# Shaping a minibinder for Csm2

Our target is Csm2, a bacterial protein that forms part of a type III CRISPR defence complex.

Target sequence: MNNINVQEKVEKYQNDKRYAVTTTQLRLLLSNAIIIKNKIQVETRKGDEISVKLANEIKYLLVKHIYQCGREPKVKNFDKEFHISEKIKEIGNSAKKFNDFYRYLEEIVAYMKYYESDK

Starting binder, 67 residues: QSEEEKEEIEKELEEMISIALKILEILLKMLDNNEDDEEAQEEIFDAMEYILQIMDYLYEALAAVEQ

Co-folded model of the target and the binder:
Amino acid sequence: MNNINVQEKVEKYQNDKRYAVTTTQLRLLLSNAIIIKNKIQVETRKGDEISVKLANEIKYLLVKHIYQCGREPKVKNFDKEFHISEKIKEIGNSAKKFNDFYRYLEEIVAYMKYYESDK
Amino acid sequence: QSEEEKEEIEKELEEMISIALKILEILLKMLDNNEDDEEAQEEIFDAMEYILQIMDYLYEALAAVEQ
């Protein structure tokens, strides 16, 4: 997904502030994701396959996110709009796919912060 | 000795984490299978919350042993 597409999607998504998730509501997802990213960066491995231990942490990230979706309708709406659960499921044990997911999430949040302050 | 016991505890904690994840995956499938049943959904989420608390404990214990 190119940079222009994400910016436009976030802008349109944020237009209805009653239903838009806040960056505070995503803080748990972001903090858990950065911890995993840092562990992947320091892991000694051959090629792209991460350890079973880290793959389990990614599964845990997915379950926590889905749980939050079930408890918070705005988070569920965000998930459907940006396909977060689907993208996490696609990571499997790939360091590259996790890094791609993290960059996508980071880009979304950066634009969300920009438009939250653009009142 | 102490190092060997530490490695055994770490292995046991990781096995417990793997089992808890399998339980959570089953609960996720139950959510999908009960999409229109709000009472069932709430019971499943309550069970997930309990298992998620156990997962947090297991990861904290693992971090403490690995120090």

The site is a helical stretch of Csm2 running from Lys53 to Arg71, with Tyr60, Val63 and Tyr67 between those charged ends. Every structure and binding effect we discuss is predicted rather than measured.

The binder presents two helices. From its first, Leu21 lies against the target's Asn56, Lys59 and Tyr60, Leu24 against Val63, and Leu28 against Ile66. Its second runs the length of the site, with acidic residues paired to the target's Arg71 and Lys53.

Each round mutates the current lead, initially this starting design, and is judged against it. Mutated positions always belong to the binder.

## Along the target's Tyr60 and Tyr67

Round one takes serine 18 and isoleucine 19 to alanine, and tyrosine 59 to tryptophan. The variant ranks worse. The first two, on helix one, have little or no hold on the target to lose. On helix two, tryptophan covers the target's Glu57 and Tyr60 just as tyrosine does, so the contacts leave the drop unexplained.

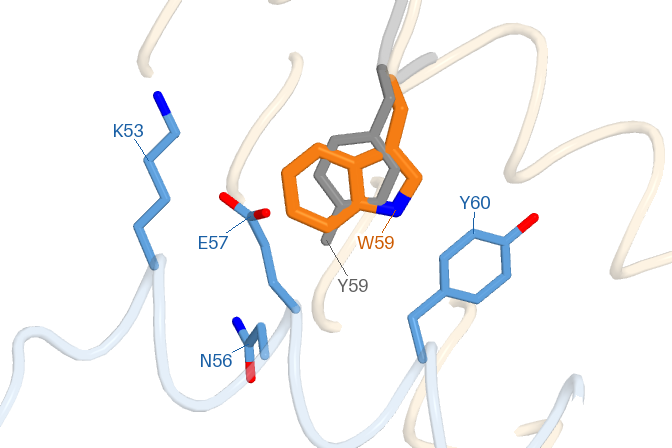
Tyrosine 59 to tryptophan near Lys53, Asn56, Glu57 and Tyr60, with the old side chain gray, the new one orange and target residues blue. Only one of the repeated predictions is pictured each time, with dashes for its possible hydrogen bonds; some don't hold up in repeat predictions, and the text doesn't count them.

In round two, aspartate 46 goes to glutamate, glutamate 49 to glutamine and leucine 52 to arginine, all on helix two. This design is far inferior by the score, and no reliable pose emerges. In the lead, both acids form salt bridges with the target's Arg71, while Glu49 also hydrogen-bonds to Tyr67 and Leu52 lies against Tyr60 and Tyr67. Removing negative charge and adding positive probably suits this basic surface poorly.

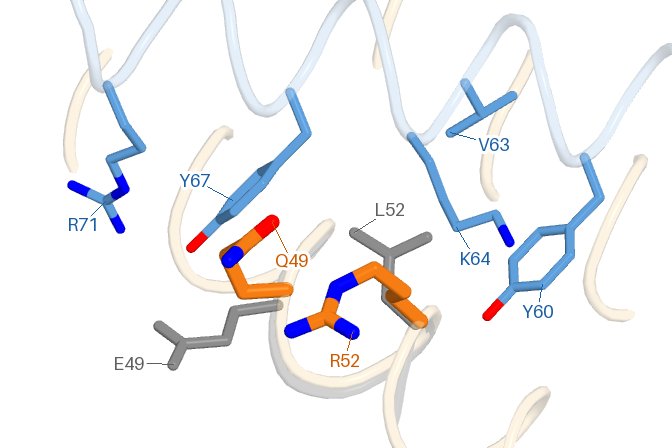
Leucine 52 to arginine and glutamate 49 to glutamine, overlaid on the earlier pose beside target Tyr60, Lys64, Tyr67 and Arg71.

Round three changes methionine 48 to glutamate and glutamate 49 to aspartate. It underperforms badly in silico, again without a trustworthy pose. The binder's Met48 normally rests on the target's Tyr67, where a charge may be costly to bury. Aspartate keeps the charge at 49 but is a carbon shorter, perhaps too short to reach its partners.

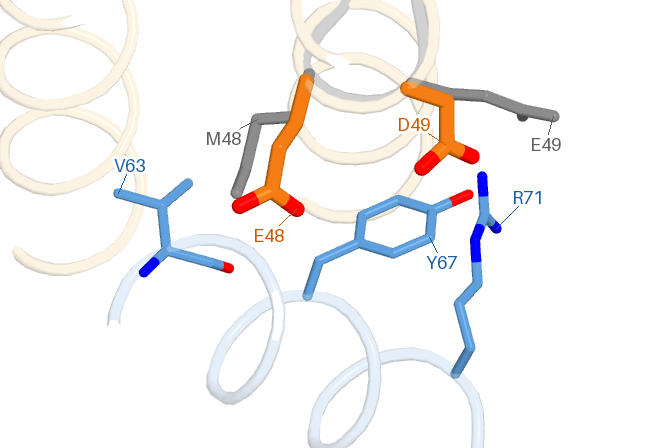
Methionine 48 to glutamate and glutamate 49 to aspartate, placed on the earlier pose near target Val63, Tyr67 and Arg71.

Next come leucine 24 to aspartate, glutamate 49 to tyrosine and methionine 55 to isoleucine. The result ranks far worse, and its placement is uncertain. Going by the lead, we have put an acid against the target's nonpolar Val63, removed one from Arg71, and swapped a flexible side chain for a branched one beside Tyr60. Any of these could hurt.

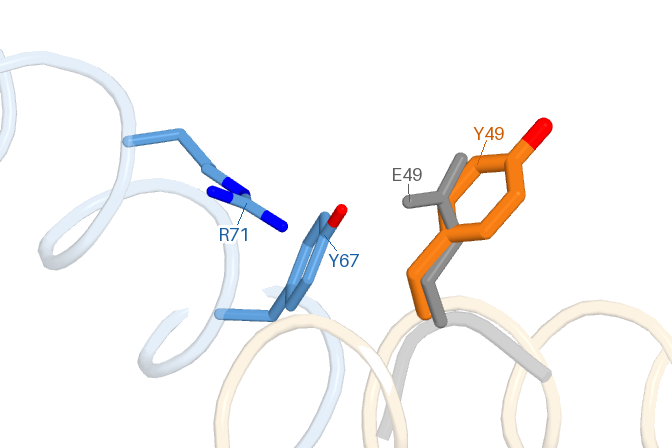
Glutamate 49 to tyrosine, superimposed on the earlier pose by target Tyr67 and Arg71.

Round five combines phenylalanine 45 to valine, glutamate 49 to leucine and leucine 62 to methionine on helix two. By the score it is much inferior, with no dependable binding geometry. In the lead, Phe45 covers the target's Tyr67 and Gly70, and Leu62 only grazes Lys53. Valine offers less surface, and leucine at 49 can make neither a hydrogen bond nor a salt bridge.

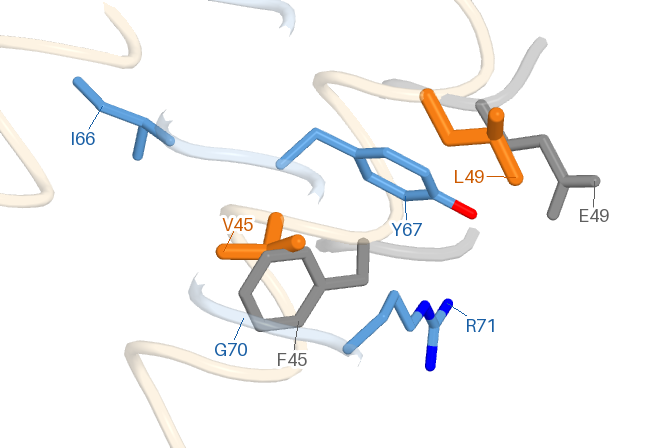
Phenylalanine 45 to valine and glutamate 49 to leucine, with target Ile66, Tyr67, Gly70 and Arg71.

## The flanks and the charged ends

Round six brings glutamate 25 to tyrosine and aspartate 46 to glutamate. It ranks about level, so the lead stays. On helix one, Glu25 merely brushes the target's Lys59, whereas tyrosine hydrogen-bonds to that residue's backbone and spreads over Lys59, Leu62 and Val63. Meanwhile the longer acid at 46 loses the bridge to Arg71. A gain and a loss may be cancelling.

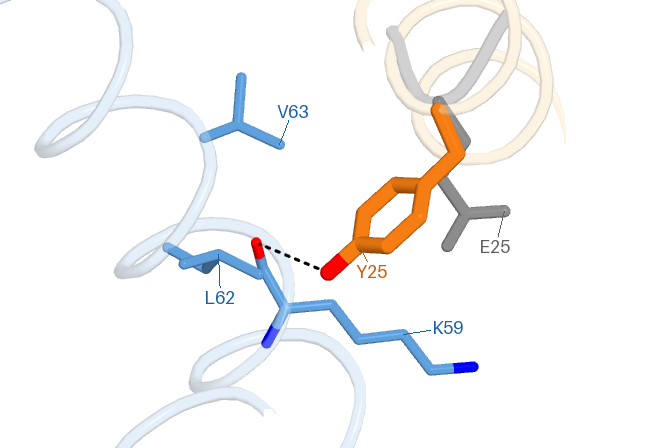
Glutamate 25 to tyrosine alongside target Lys59, Leu62 and Val63.

With aspartate 46 to serine and tyrosine 59 to glutamine, round seven underperforms in silico. Serine abandons the target's Arg71, and glutamine keeps Tyr60 but lets go of Glu57. Notice that the binder's untouched Glu49 also loses its hydrogen bond and salt bridge, so the cost may extend beyond the mutated residues.

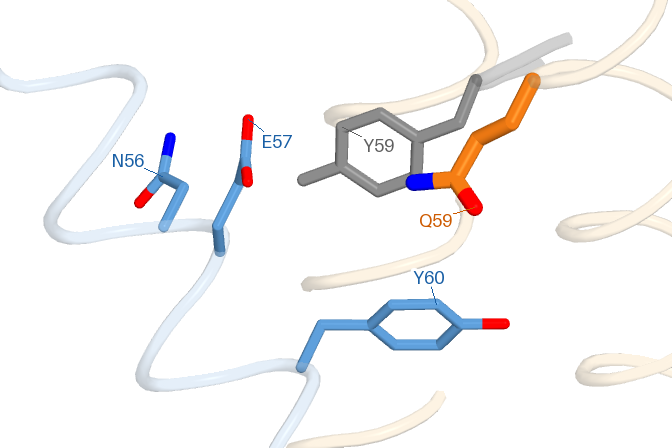
Tyrosine 59 to glutamine near target Asn56, Glu57 and Tyr60.

Round eight tries methionine 48 to phenylalanine and glutamate 66 to tryptophan, and it ranks far worse. Phenylalanine keeps the target's Tyr67 and adds Val63. But tryptophan, near the end of helix two, gives up the salt bridge to Lys53, and the binder's Glu42 and Asp46 both disengage from Arg71. The extra packing apparently cannot make up for weakening both charged ends.

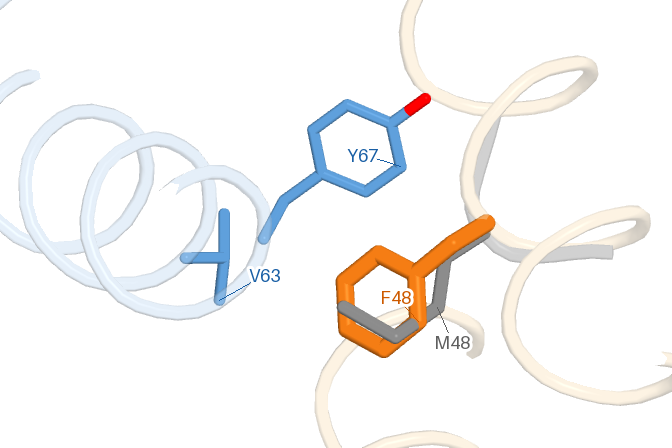
Methionine 48 to phenylalanine beside target Val63 and Tyr67.

## The middle of the site and its neighbours

In round nine we have glutamate 49 to asparagine and leucine 52 to histidine. The score finds this pair far inferior. Short, neutral asparagine hardly reaches the target's Tyr67 and drops Arg71. Histidine hydrogen-bonds to Tyr60 and meets Lys64, but leucine's packing on both tyrosines is gone. The binder's Glu42 and Asp46 also lose Arg71, and its Asp56 loses a hydrogen bond to Tyr60, suggesting a widely loosened interface.

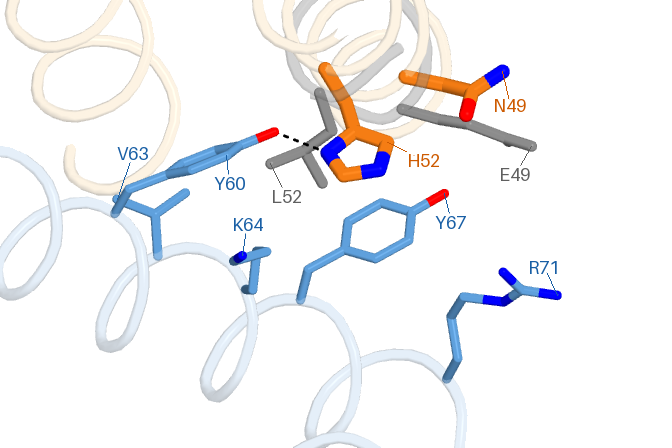
Leucine 52 to histidine and glutamate 49 to asparagine among target Tyr60, Lys64, Tyr67 and Arg71.

Round ten takes glutamate 42 to lysine and leucine 52 to glutamine. It performs much like the lead in silico and is not kept. Glutamine preserves leucine's packing on the target's Tyr60 and Tyr67, along with the backbone hydrogen bond to Tyr60, so position 52 can apparently accept some polarity. Lysine, early in helix two, forfeits a bridge to Arg71, which suggests that this particular bridge is dispensable.

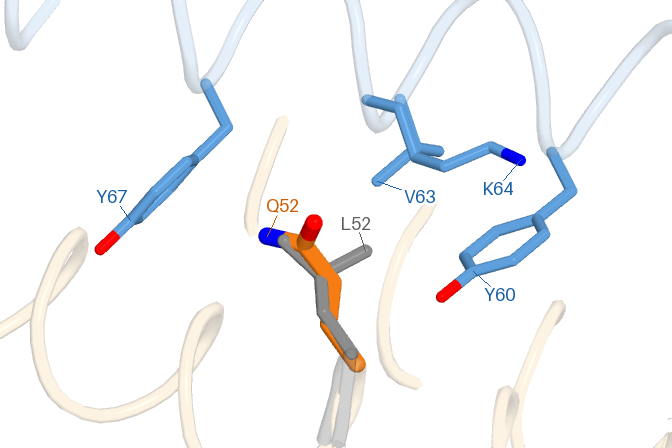
Leucine 52 to glutamine with target Tyr60, Val63, Lys64 and Tyr67.

Leucine 24 to histidine, glutamate 25 to aspartate and aspartate 46 to glutamate make up round eleven, which ranks much worse. Histidine still meets the target's Val63, but neither new acid holds a partner and the binder shifts position. Its Leu21 leaves the target's Tyr60, its Phe45 leaves Tyr67, and its Glu42 leaves Arg71. Since glutamate at 46 is tolerated in round six, suspicion falls on helix one, perhaps on a polar ring pressed against valine.

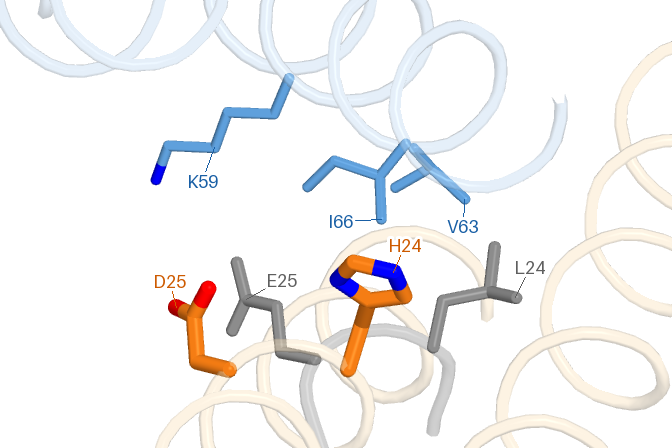
Leucine 24 to histidine and glutamate 25 to aspartate facing target Lys59, Val63 and Ile66.

Round twelve pairs glutamate 42 to isoleucine with tyrosine 59 to arginine. The design is inferior by the score. Arginine stays on the target's Tyr60 and gains a salt bridge to Glu57, and helix one picks up some packing. However, position 42 and the binder's Asp46 and Glu49 all lose Arg71, and Glu49 loses its hydrogen bond to Tyr67. Those losses probably outweigh the new ion pair.

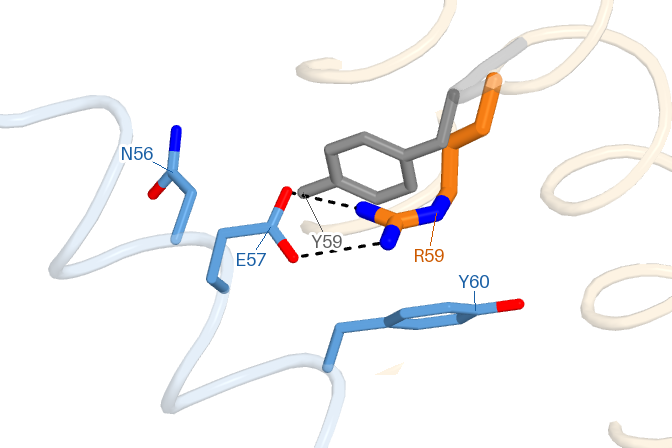
Tyrosine 59 to arginine next to target Asn56, Glu57 and Tyr60.

## Around the target's Lys53 and Gly70

For round thirteen, glutamate 14 goes to isoleucine and phenylalanine 45 to tyrosine. The ranking is essentially unchanged, and so is the lead. On helix one, a glancing contact with the target's Lys53 disappears. Tyrosine covers Tyr67 and Gly70 as phenylalanine does, and its hydroxyl finds no new partner.

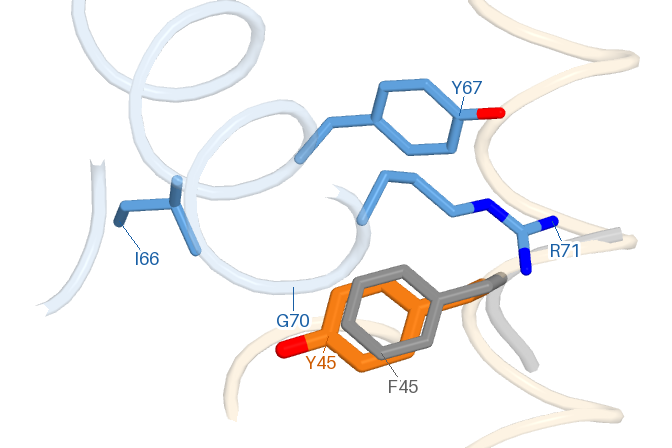
Phenylalanine 45 to tyrosine by target Ile66, Tyr67, Gly70 and Arg71.

Round fourteen changes methionine 48 to isoleucine, tyrosine 59 to tryptophan and leucine 62 to tyrosine. In silico, it underperforms by a wide margin. Positions 48 and 59 keep their partners, the new tyrosine settles against the target's Lys53, and the binder's Leu52 gains Val63. Nothing in these contacts explains the fall, although tryptophan at 59 also accompanies the decline in round one.

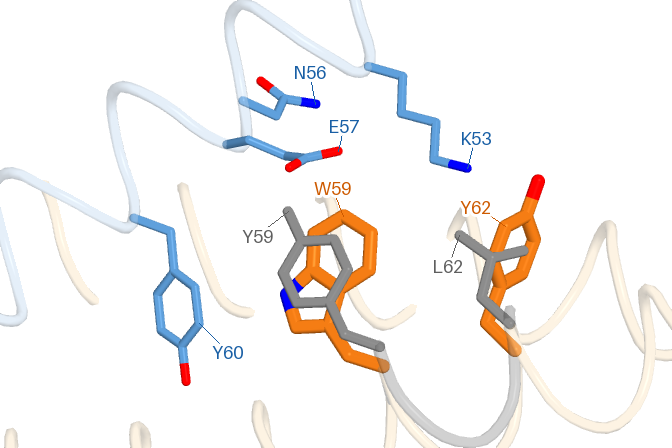
Tyrosine 59 to tryptophan and leucine 62 to tyrosine near target Lys53, Asn56, Glu57 and Tyr60.

Round fifteen takes glutamate 14 to methionine and phenylalanine 45 to leucine. It ranks better, and both mutations enter the current lead. Methionine lies against the target's Lys53, which glutamate only skims. Leucine retains Tyr67 and Gly70 and adds Arg71. Lysine and arginine have long hydrocarbon stems, which may explain why nonpolar partners suit them here, though we cannot divide the credit between the two mutations.

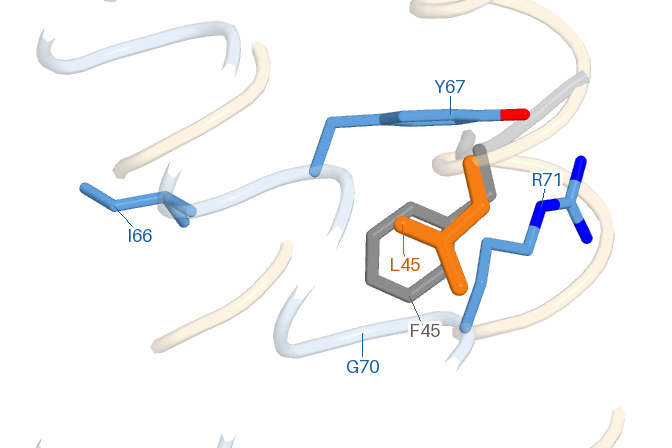
Phenylalanine 45 to leucine against target Ile66, Tyr67, Gly70 and Arg71.

## Between the target's two tyrosines

On this new lead, round sixteen makes glutamate 42 to aspartate, leucine 52 to proline and glutamate 66 to isoleucine. The variant is far inferior by the score and has no convincing pose. Proline lacks the backbone hydrogen a helix needs, so it could distort helix two right where it meets the target's Tyr60 and Tyr67. Isoleucine also removes the charge that pairs with Lys53.

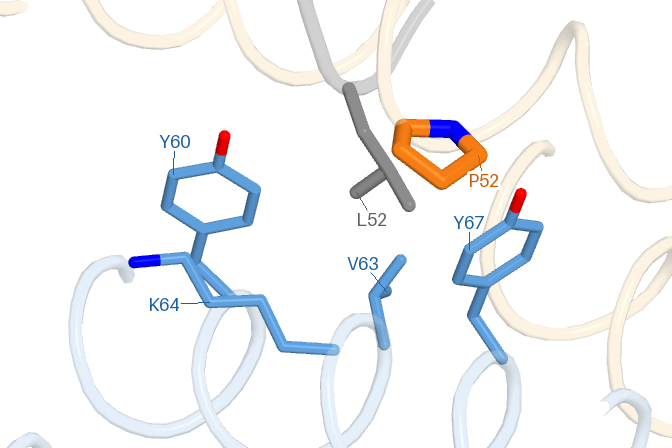
Leucine 52 to proline beside target Tyr60, Val63, Lys64 and Tyr67.

Round seventeen trims leucine 45 and glutamate 49 to alanine, and ranks far worse. Ala45 leaves the target's Gly70 and scarcely reaches Tyr67 or Arg71. Ala49 still touches Tyr67, but the hydrogen bond and salt bridge are gone. Alanine suits a helix well, so missing interactions are a likelier cause than a damaged fold.

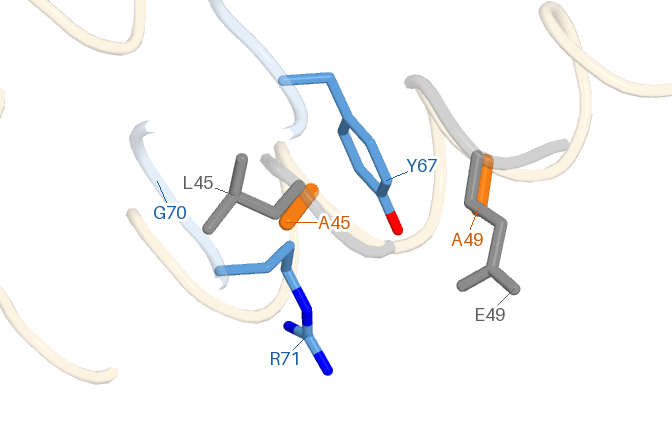
Leucine 45 and glutamate 49 to alanine, with target Tyr67, Gly70 and Arg71.

In round eighteen, glutamate 49 to arginine comes with leucine 52 to tyrosine. The pair underperforms heavily in silico. Arginine rests on the target's Tyr67 but loses both polar links, and it puts a positive charge near Arg71. Tyrosine keeps Tyr67 and the backbone hydrogen bond to Tyr60, but trades packing on Tyr60 for Lys64. The charge reversal is a plausible cause, though it is not isolated.

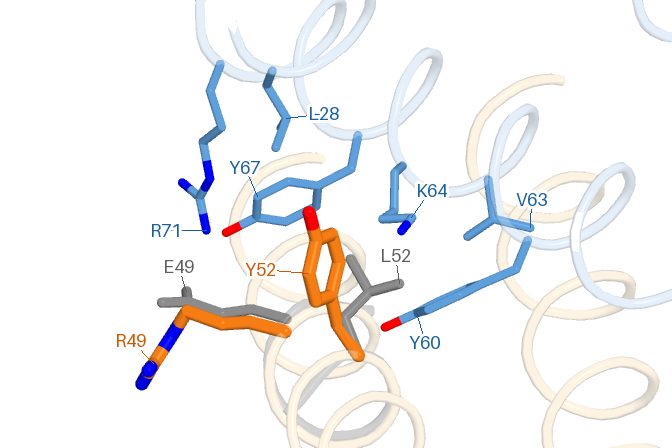
Leucine 52 to tyrosine and glutamate 49 to arginine near target Tyr60, Lys64, Tyr67 and Arg71.

Round nineteen introduces glutamate 25 to phenylalanine, leucine 52 to methionine and glutamine 67 to serine. This design outperforms the lead in silico, and all three mutations are kept. Where glutamate has no stable partner, phenylalanine covers the target's Lys59, Leu62 and Val63. Methionine preserves leucine's contacts and extends to Val63 and Lys64, while the binder's Leu24 gains Tyr60. The binder's tail position 67 stays off the target either way. Fuller packing around Val63 is the likely benefit, but no single mutation can claim it.

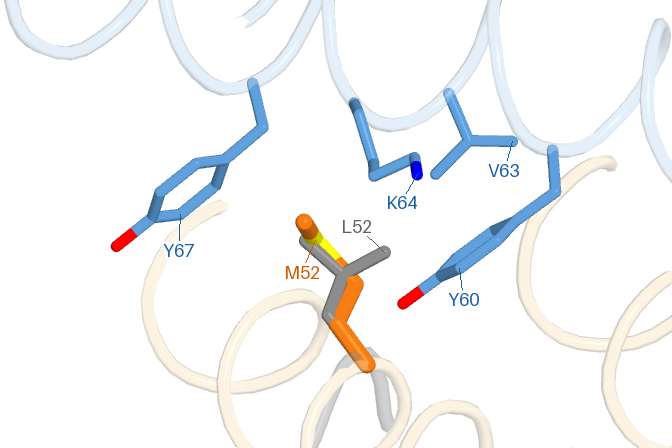
Leucine 52 to methionine among target Tyr60, Val63, Lys64 and Tyr67.

## What Csm2 asks of a binder

That design is the best overall. Carrying Met14, Phe25, Leu45, Met52 and Ser67, it ranks far better than the starting binder, and its interface is predicted with confidence.

Final sequence: QSEEEKEEIEKELMEMISIALKILFILLKMLDNNEDDEEAQEEILDAMEYIMQIMDYLYEALAAVES

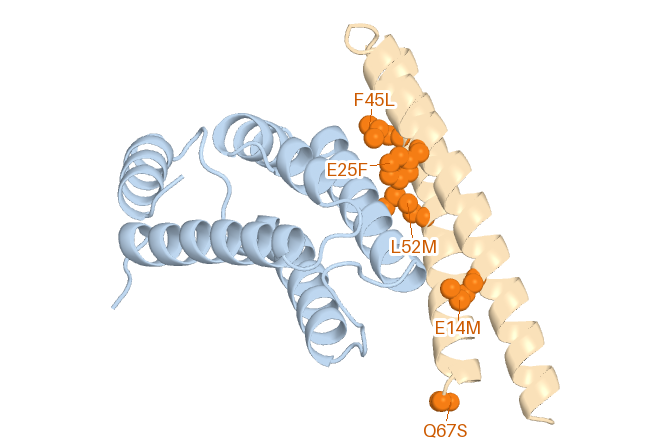
The whole final complex, with the target pale blue, the binder pale orange and side chains that differ from the start as orange spheres.

The predictions favor a broad nonpolar face over the target's Tyr60, Val63 and Tyr67. Helix one supplies leucines at 21, 24 and 28 and an aromatic ring at 25. Helix two supplies leucine at 45 and flexible methionines at 48, 52 and 55. Methionine at the binder's position 14 adds packing on the target's Lys53.

They also favor well-placed acids, above all the binder's Glu49, which links the target's Tyr67 and Arg71. Every variant replacing it ranks far worse, though always with other mutations alongside. The binder's Asp46 pairs with the target's Arg71, its Asp56 with Tyr60 and its Glu66 with Lys53, while the acid at 42 appears optional. At 59, no replacement tried appears in a design that matches the one with tyrosine.

The predictions argue against polar residues at 24, very small side chains at 45, substitutions at 48, and proline, arginine or rings at 52. Added contacts are best sought where they leave the binder's Glu49 in touch with the target's Tyr67 and Arg71.